The target was an ALIX V-shaped domain-containing protein from rosids, possibly represented here by a single domain.

Target sequence: MSILDRRPIESALPTLARPIMSLDANEDAIVGALKQSLRQLETLGAQRAGLEDMLKEMKRKDDILPKLMTSTGSYEDLFKKELSKYDPICEDIAQNIEAQEQLLMQIQNC

Starting minibinder sequence: MTRKELIEAITSLATAIFFGVGGKLKPLLKRLKGLKRKLRAADGLDPEEAEELAEELDEIIEEMIEVLEEVQEEQQEIIEAAAEL

Co-folded model of the target and the binder:
């Protein structure tokens, strides 16, 4: 029992304007938009898989501990270099997260 | 399957994966920024401090890799559920 739902809608014209179109055509368009959103979700996942591979490769080939043990220079400079290697990947991850948030909002409004 | 059921299924699964990504990856990115702040605030690093930062960096990267793998598994579940629709 909703406070709003038992009132007759004074304007039957919006009901008449609603669908002259067939249900199949309207549902096909909505299903098509959802499938497009799924393809975009899949693309975002593929991007994350590529970023994961980059992180694994950087970690595997660039170990900071041996560099610290043999360093005659500033440890601060070594860490600056190490952190800067990850900056582009972390920015891409942040952008990927934001893109997924926007896509999920679009799906919910669908 | 109806349009409503499709929307509900996709939204539910995508929201679950979004909380995994947002709930786990964002804090790790913040920890990495926090590491940068510790480095800027330090007036030089001795070997013990450098080792602690190296261990923290390694832990953050390992956790990011684990979360990214977990997100991939959840994404695949969404794709498979959608294929059944």
């Amino acid at each position: 029992m909703s406070i709003l739902d038992r009132r007759p809608i004074e304007s039957a014209l919006p009901t008449l304007a609603r669908p002259i179109m067939s249900l199949d055509a309207n549902e096909d368009a909505i299903v098509g938009a959802l499938k497009q959103s799924l393809r975009q979700l899949e693309t975002l996942g593929a991007q994350r898989a590529g970023l994961e591979d980059m992180l694994k490769e950087m970690k595997r080939k660039d170990d900071i501990l041996p560099k610290l043990m043999t360093s005659t220079g500033s440890y601060e400079d070594l860490f600056k270099k190490e952190l800067s290697k990850y900056d582009p990947i972390c920015e891409d991850i942040a952008q990927n997260i934001e893109a997924q948030e926007q896509l999920l909002m679009q799906i919910q409004n669908c | 399957m109806t349009r409503k059921e499709l929307i509900e299924a996709i939204t539910s699964l995508a929201t679950a994966i979004f909380f995994g990504v947002g709930g786990k990856l964002k804090p790790l990115l913040k920890r990495l920024k926090g590491l940068k702040r510790k480095l800027r605030a330090a007036d030089g690093l001795d070997p013990e401090e450098a080792e602690e930062l190296a261990e923290e960096l390694d832990e953050i990267i390992e956790e990011m890799i684990e979360v990214l793998e977990e997100v991939q598994e959840e994404q695949q579940e969404i794709i498979e559920a959608a294929a059944e629709l």

All structures and binding effects described here were predicted computationally, not measured.

Step 1 introduced Leu45Met/Pro47Phe/Leu68Ile into the starting binder, the first incumbent. Leu45, in the loop between the helices, had rested on target Tyr75 and Phe79. In helix 2, Pro47 had touched target Tyr75, and Leu68 target Arg48 and Glu52. With these mutations in place, the target was predicted to be engaged better, and the variant became the incumbent. Phe47 reached target Leu68 and Met69 as well as Tyr75, Met45 made a backbone hydrogen bond to target Glu76, and Ile68 kept its predecessor's partners. Fuller coverage of this hydrophobic patch plausibly helped, although no mutation was tested alone.

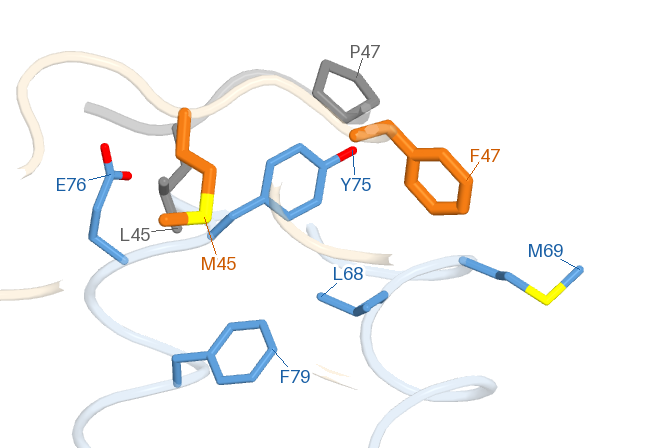
Leu45Met and Pro47Phe near target Leu68, Met69, Tyr75, Glu76 and Phe79, with old side chains gray, new ones orange and target residues blue. In every panel, a dashed line is a polar contact in that particular model; the discussion ignores those that don't recur across predictions.

Step 2 tested Gly22Asn/Arg40Glu/Glu69Asp. In helix 1, Gly22 had grazed target Ile97, Gln100 and Glu101, and Arg40 had no stable partner. Glu69, in helix 2, had formed a salt bridge with target Lys56 while lying against the like-charged Glu52. Overall, the mutations left predicted binding about where it was, and the incumbent stayed. Asn22 and Glu40 made little or no contact. The shorter Asp69 lost the salt bridge, suggesting that this pairing contributed little.

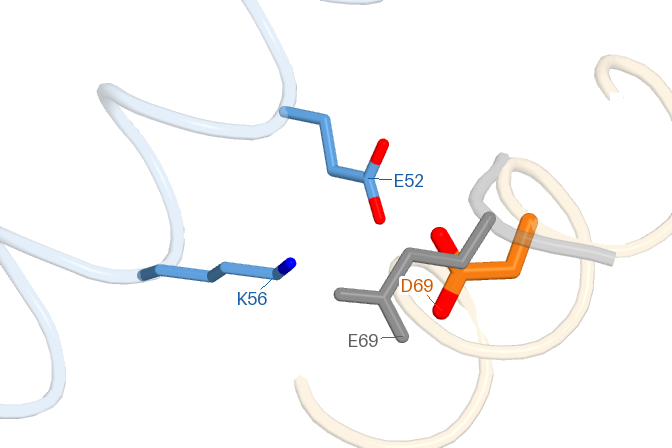
Glu69Asp beside target Glu52 and Lys56.

Step 3 combined Thr15Ala/Gly22Asn in helix 1, where Thr15 had leaned on target Gln108 and Gly22 had scarcely reached the target. The pair was flagged as probably neutral for predicted affinity and was not kept. Ala15 still touched target Gln108, so threonine appeared dispensable there. Asn22 hydrogen-bonded to target Glu101 without evident benefit.

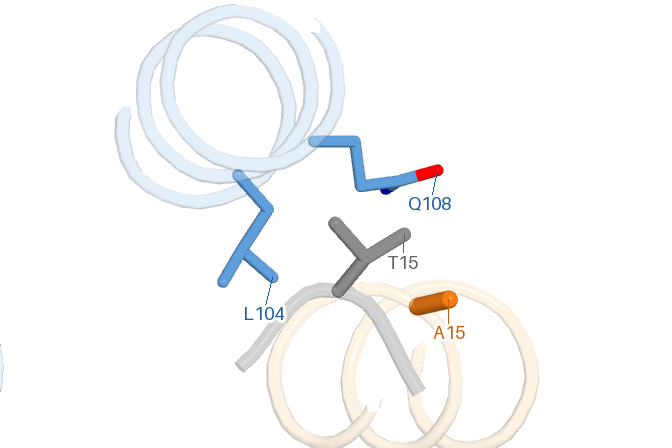
Thr15Ala beside target Leu104 and Gln108.

Step 4 introduced Thr15Leu/Leu29Tyr/Ala82Trp. Thr15 had contacted target Gln108, Leu29 in helix 1 had sat on target Cys90 and Ala94, and Ala82 in helix 2 had skimmed target Lys35 and Leu38. Should the binder carry this set, its affinity was expected to fall sharply, so the incumbent stood. Leu15 had no stable contact, Trp82 lay against target Leu38, and Tyr29 kept its partners while hydrogen-bonding to target Glu91. Any of these larger side chains might have disturbed the fit between the helices of the two proteins.

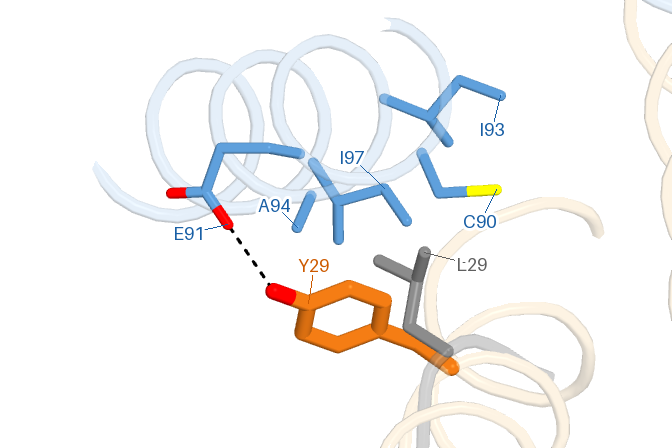
Leu29Tyr among target Cys90, Glu91, Ile93, Ala94 and Ile97.

Step 5 tested Ile7Phe/Leu29Tyr/Gln75Tyr. Ile7, early in helix 1, had touched target Val31, Leu29 had covered target Cys90 and Ala94, and Gln75 in helix 2 had brushed target Gly45 and Arg48. With these mutations in place, modelled engagement was far worse than the incumbent's, and they were discarded. Phe7 shifted to target Leu34 and Cys110, Tyr75 packed and hydrogen-bonded against target Leu41 and Glu42, and Tyr29 stayed on its site. Tyr29, shared with step 4, was a suspect, perhaps being too bulky for a surface formed by small residues.

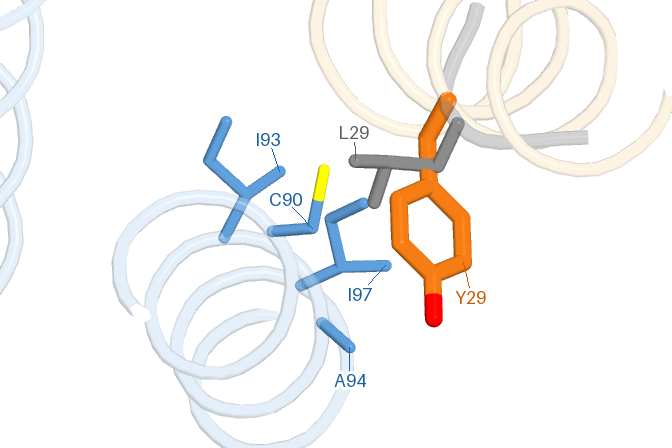
Leu29Tyr near target Cys90, Ile93, Ala94 and Ile97.

Step 6 paired Ile7Leu/Glu69Phe. Ile7 had rested on target Val31, and Glu69 had contacted target Glu52 and Lys56. In short, the pair pushed predicted binding downward and was dropped. Leu7 moved to target Leu34, while Phe69 only grazed target Glu52. Because losing the salt bridge had been tolerated in step 2, likelier causes were an aromatic ring left beside charged residues or the altered branching at position 7.

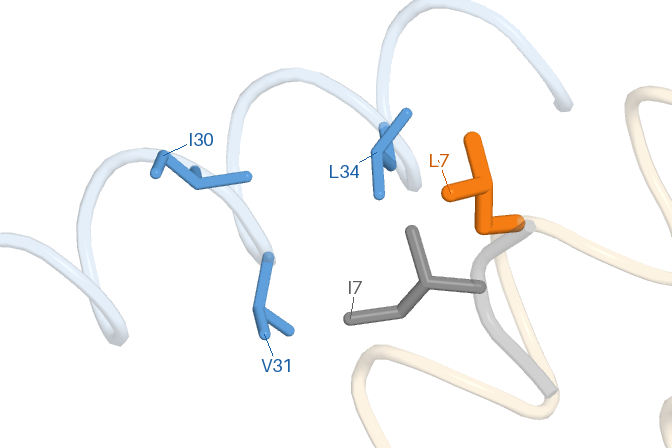
Ile7Leu near target Ile30, Val31 and Leu34.

Step 7 introduced Thr11Arg/Met45Leu/Ile68Leu. Thr11, in helix 1, had lain just within reach of target Leu34 and Ile107. Met45 had contacted target Tyr75 and Glu76, and Ile68 target Arg48 and Glu52. The set registered as making little difference to computed affinity, and the incumbent remained. Arg11 touched target Gln108 and hydrogen-bonded to the backbone of Cys110, Leu45 lost the backbone bond, and Leu68 additionally reached target Ile93. Tolerance of both reversions pointed to Phe47 as the main contributor in step 1, unless Arg11 had masked a loss.

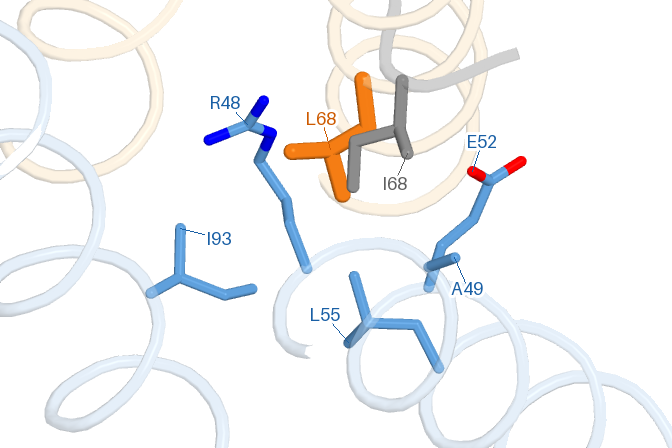
Ile68Leu among target Arg48, Ala49, Glu52, Leu55 and Ile93.

Step 8 tested Leu39Phe/Phe47Tyr/Ile79Asn. Leu39, late in helix 1, had lain against target Glu76, Phe79 and Lys80. In helix 2, Phe47 had covered target Leu68, Met69 and Tyr75, and Ile79 had touched target Glu42. A binder carrying these mutations was expected to hold its affinity roughly steady, and they were not adopted. Phe39 settled on target Phe79 and Leu83, Tyr47 retained target Leu68 and Met69, and Asn79 still met target Glu42. Either aromatic ring apparently served at position 47, and position 79 tolerated a polar group beside its acidic partner.

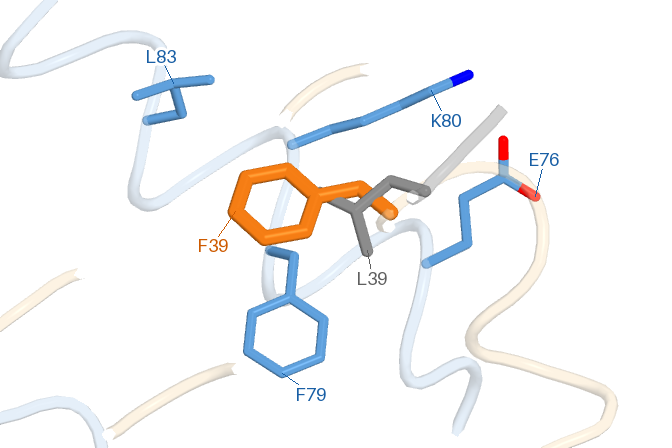
Leu39Phe near target Glu76, Phe79, Lys80 and Leu83.

Step 9 combined Thr11Tyr/Met45His/Ile68Tyr. Thr11 had made only marginal contact, Met45 had engaged target Tyr75 and Glu76, and Ile68 had lain on target Arg48 and Glu52. With this set in place, the target was predicted to be engaged less well, so the incumbent was retained. Tyr11 reached target Ile107, Gln108 and Cys110, and Tyr68 added target Leu55, but His45 merely skimmed target Ser74 and Tyr75. Losing the loop packing that both methionine and leucine had supplied was a plausible cause, though the tyrosines could not be excluded.

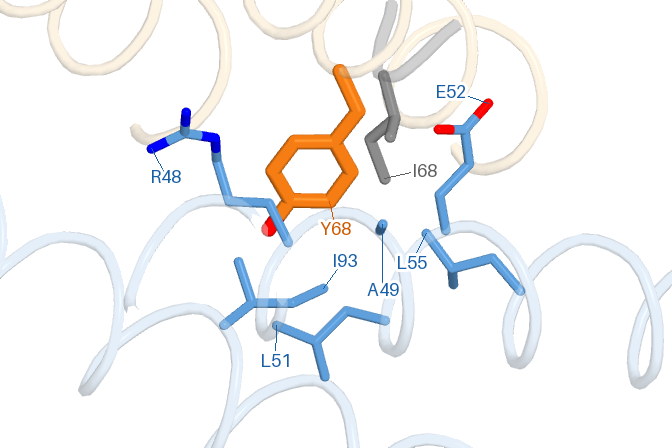
Ile68Tyr among target Arg48, Ala49, Leu51, Glu52, Leu55 and Ile93.

Step 10 paired Leu29Tyr/Leu39Gln. These leucines had occupied, respectively, target Cys90 and Ala94, and target Glu76, Phe79 and Lys80. In essence, the pair drove predicted binding steeply downward and was set aside. Tyr29 again hydrogen-bonded to target Glu91, and Gln39 placed a polar amide against target Phe79, Lys80 and Leu83. Large losses with different accompanying mutations strengthened the case against Tyr29, although Gln39 may have contributed.

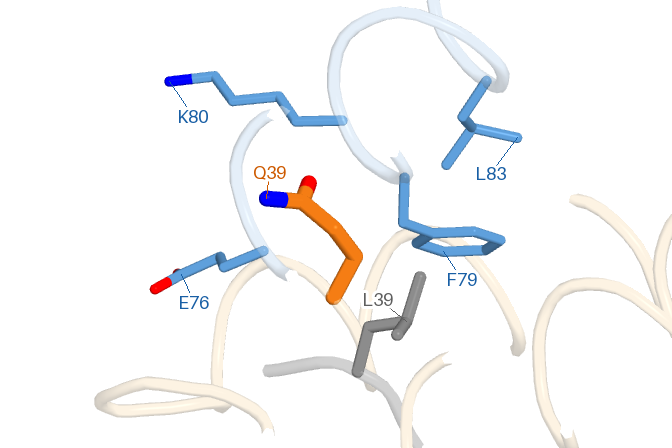
Leu39Gln near target Glu76, Phe79, Lys80 and Leu83.

Step 11 introduced Lys4His/Thr15Gln in helix 1. Lys4 had grazed target Glu27, and Thr15 had touched target Gln108. The mutations were flagged as leaving modelled affinity essentially unchanged and were not carried forward. Each new residue kept its predecessor's contact, consistent with peripheral positions that tolerated polar replacements.

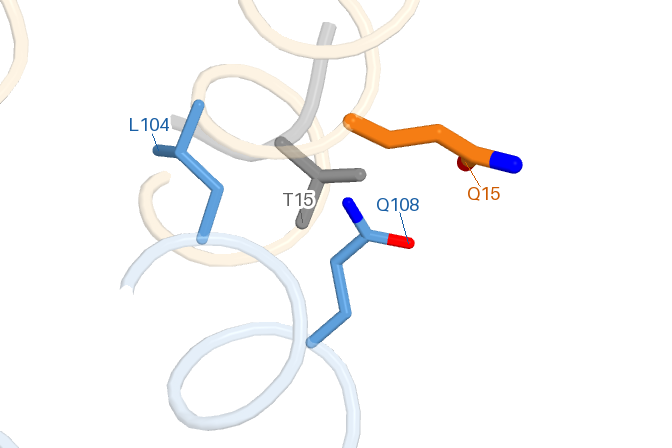
Thr15Gln beside target Leu104 and Gln108.

Step 12 tested Asp43Arg/Ala83Trp/Leu85Phe. Asp43 in the loop had brushed target Glu76, Ala83 at the end of helix 2 had brushed target Lys35, and the terminal Leu85 had rested on target Val31. Should the binder carry these mutations, its affinity was predicted to fall, and the incumbent stayed. Arg43 formed no salt bridge. Trp83 spread over target Lys35, Leu38 and Arg39 and hydrogen-bonded to Glu42, while Phe85 left target Val31. The added bulk may have unseated the binder's C-terminus despite the new contacts.

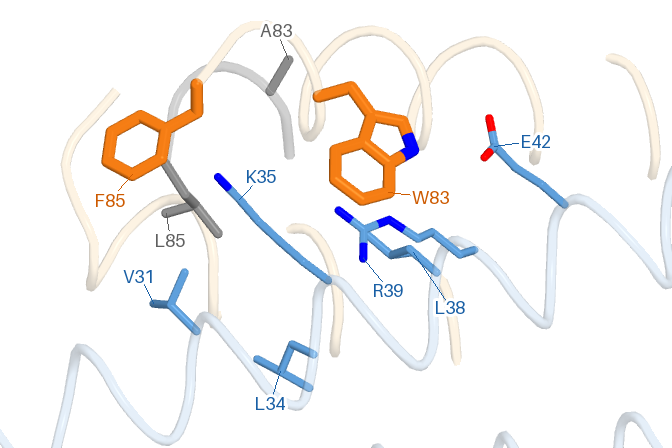
Ala83Trp and Leu85Phe near target Val31, Leu34, Lys35, Leu38, Arg39 and Glu42.

Step 13 combined Thr15Ala/Ile17Leu in helix 1. Thr15 had contacted target Gln108, whereas Ile17 had no stable target partner. With the pair in place, predicted engagement was better, and this variant became the incumbent. Ala15 kept its contact, and Leu17 reached target Leu104. Since Thr15Ala had brought no gain in step 3, the new leucine-to-leucine packing was the likelier explanation, though it was not isolated. Binder Phe18 lost contacts with target Leu41 and Gln100, but it had also done so in neutral and unfavorable steps, so that shift explained little.

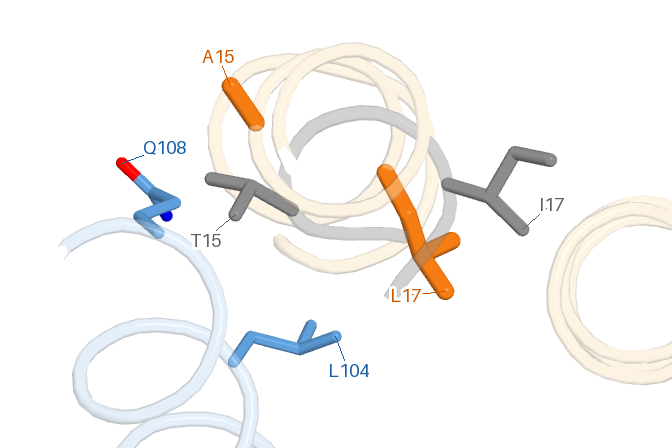
Thr15Ala and Ile17Leu near target Leu104 and Gln108.

Step 14 introduced Arg3Lys/Leu29Arg. Arg3, at the start of helix 1, had touched target Glu27 and formed a salt bridge with Asp28, while Leu29 had covered target Cys90 and Ala94. On balance, the pair pushed computed binding below the incumbent's and was not kept. Lys3 preserved only the salt bridge. Arg29 paired with target Glu91 but left Cys90, and binder Lys26 lost its salt bridges to target Glu98 and Glu101. As with tyrosine, a larger, more polar residue seemed a poor substitute for Leu29.

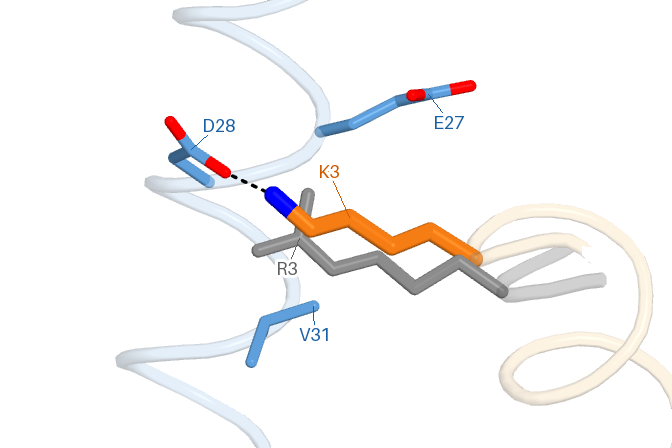
Arg3Lys near target Glu27, Asp28 and Val31.

Step 15 tested Thr11Lys/Gly22Asn/Glu73Arg. In this incumbent, Thr11 had rested on target Ile107 and Gln108, Gly22 had grazed target Ile97 and Gln100, and Glu73 in helix 2 had no stable partner. The set registered as about neutral for predicted affinity, leaving the incumbent in place. Lys11 hydrogen-bonded to the backbone of target Cys110, Asn22 bonded to target Gln100, and Arg73 remained unengaged. Such bonds probably gained little over those the same groups could make with water.

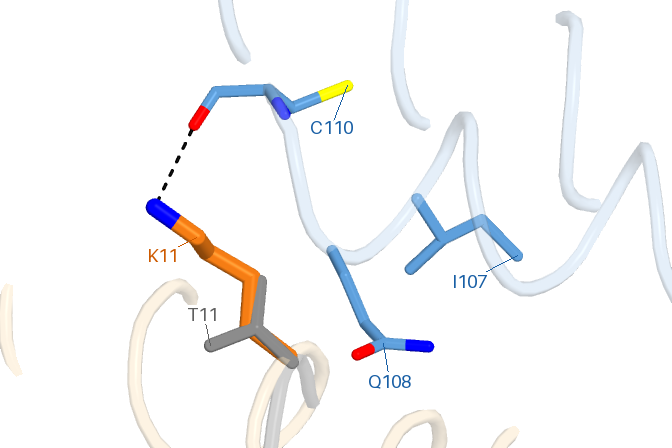
Thr11Lys near target Ile107, Gln108 and Cys110.

Step 16 combined Leu17Val/Ala50Glu/Gln72Met. Leu17 had touched target Leu104. In helix 2, Ala50 had sat against target Leu68 and Tyr75, and Gln72 had hydrogen-bonded to target Arg48 and the backbone of Gly45. A binder carrying this set was expected to lose much affinity, and it was discarded. Val17 no longer reached target Leu104, and Met72 traded the hydrogen bonds for contact with target Ala49. Glu50 pressed a charge among target Leu68, Tyr75 and Phe79, and the binder's loop lost its backbone bonds to target Glu76. Burying that charge was probably costly, but all three mutations could have contributed.

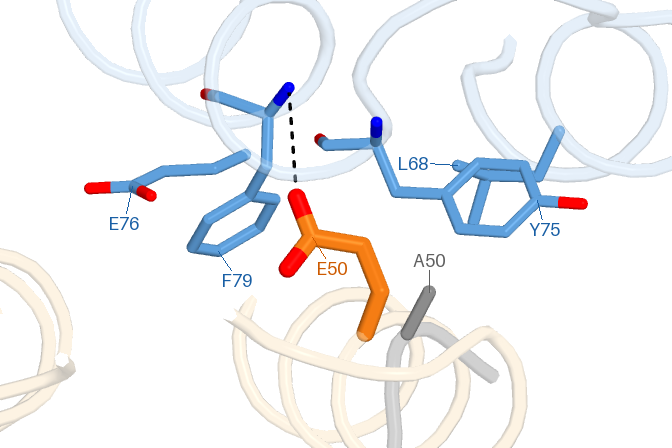
Ala50Glu among target Leu68, Tyr75, Glu76 and Phe79.

Step 17 paired Gln75Thr/Ile79Leu in helix 2. Gln75 had touched target Leu41 and hydrogen-bonded to its backbone and to Arg48, while Ile79 had contacted target Glu42. With these mutations in place, the target was predicted to be engaged about as well as by the incumbent, which was retained. Thr75 kept the packing and the bond to target Arg48, and Leu79 added target Leu38, so the essential interactions were apparently preserved.

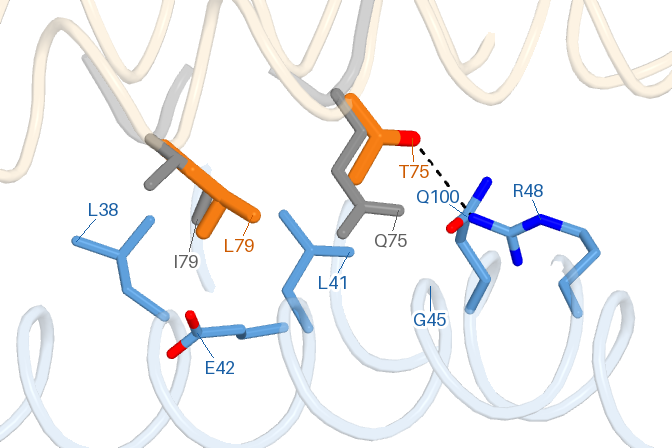
Gln75Thr and Ile79Leu near target Leu38, Leu41, Glu42, Gly45, Arg48 and Gln100.

The best design overall came from step 13 and carried Thr15Ala/Ile17Leu/Leu45Met/Pro47Phe/Leu68Ile. It was predicted to bind far better than the starting design, with a confidently modelled interface.

Final minibinder sequence: MTRKELIEAITSLAAALFFGVGGKLKPLLKRLKGLKRKLRAADGMDFEEAEELAEELDEIIEEMIEVIEEVQEEQQEIIEAAAEL

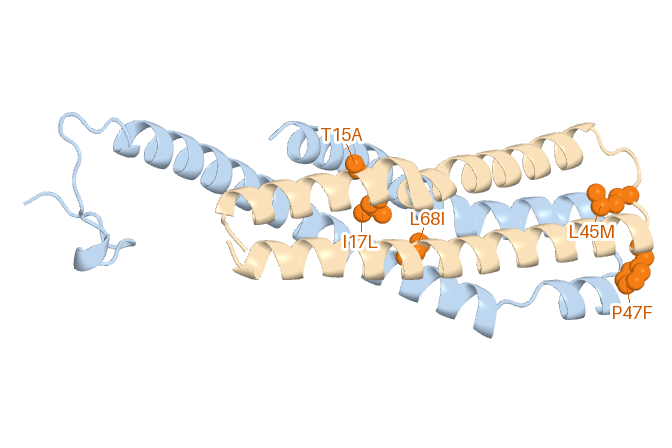
The final complex, with the target pale blue, the binder pale orange and side chains that differ from the start as orange spheres.

Taken together, the predictions favored close hydrophobic packing along both binder helices. The target patch of Leu68, Met69, Tyr75 and Phe79 was best met by an aromatic residue at binder position 47, methionine or leucine at 45, a small alanine at 50, and leucine or phenylalanine at 39. Leucine was favored at position 29, against target Cys90 and Ala94, and at 17, against target Leu104. Binder Ile7 covered target Ile30, Val31 and Leu34, and position 68 accepted isoleucine or leucine. Binder Phe18, Leu53, Leu57, Ile61, Met64 and Ile65 also supplied packing but were never varied.

The favored design kept polar pairings from binder Arg3, Lys26, Lys36 and Asp58 to target Asp28, Glu98/Glu101, Asp87 and Lys59, respectively, and from binder Gln72 and Gln75 to target Arg48. Extra hydrogen bonds from binder positions 11 and 22 brought no predicted gain. The predictions argued most consistently against tyrosine at binder position 29. On weaker evidence, they also disfavored arginine there, a charge at 50, histidine at 45, valine at 17, and bulky aromatic residues at 69 or near the C-terminus.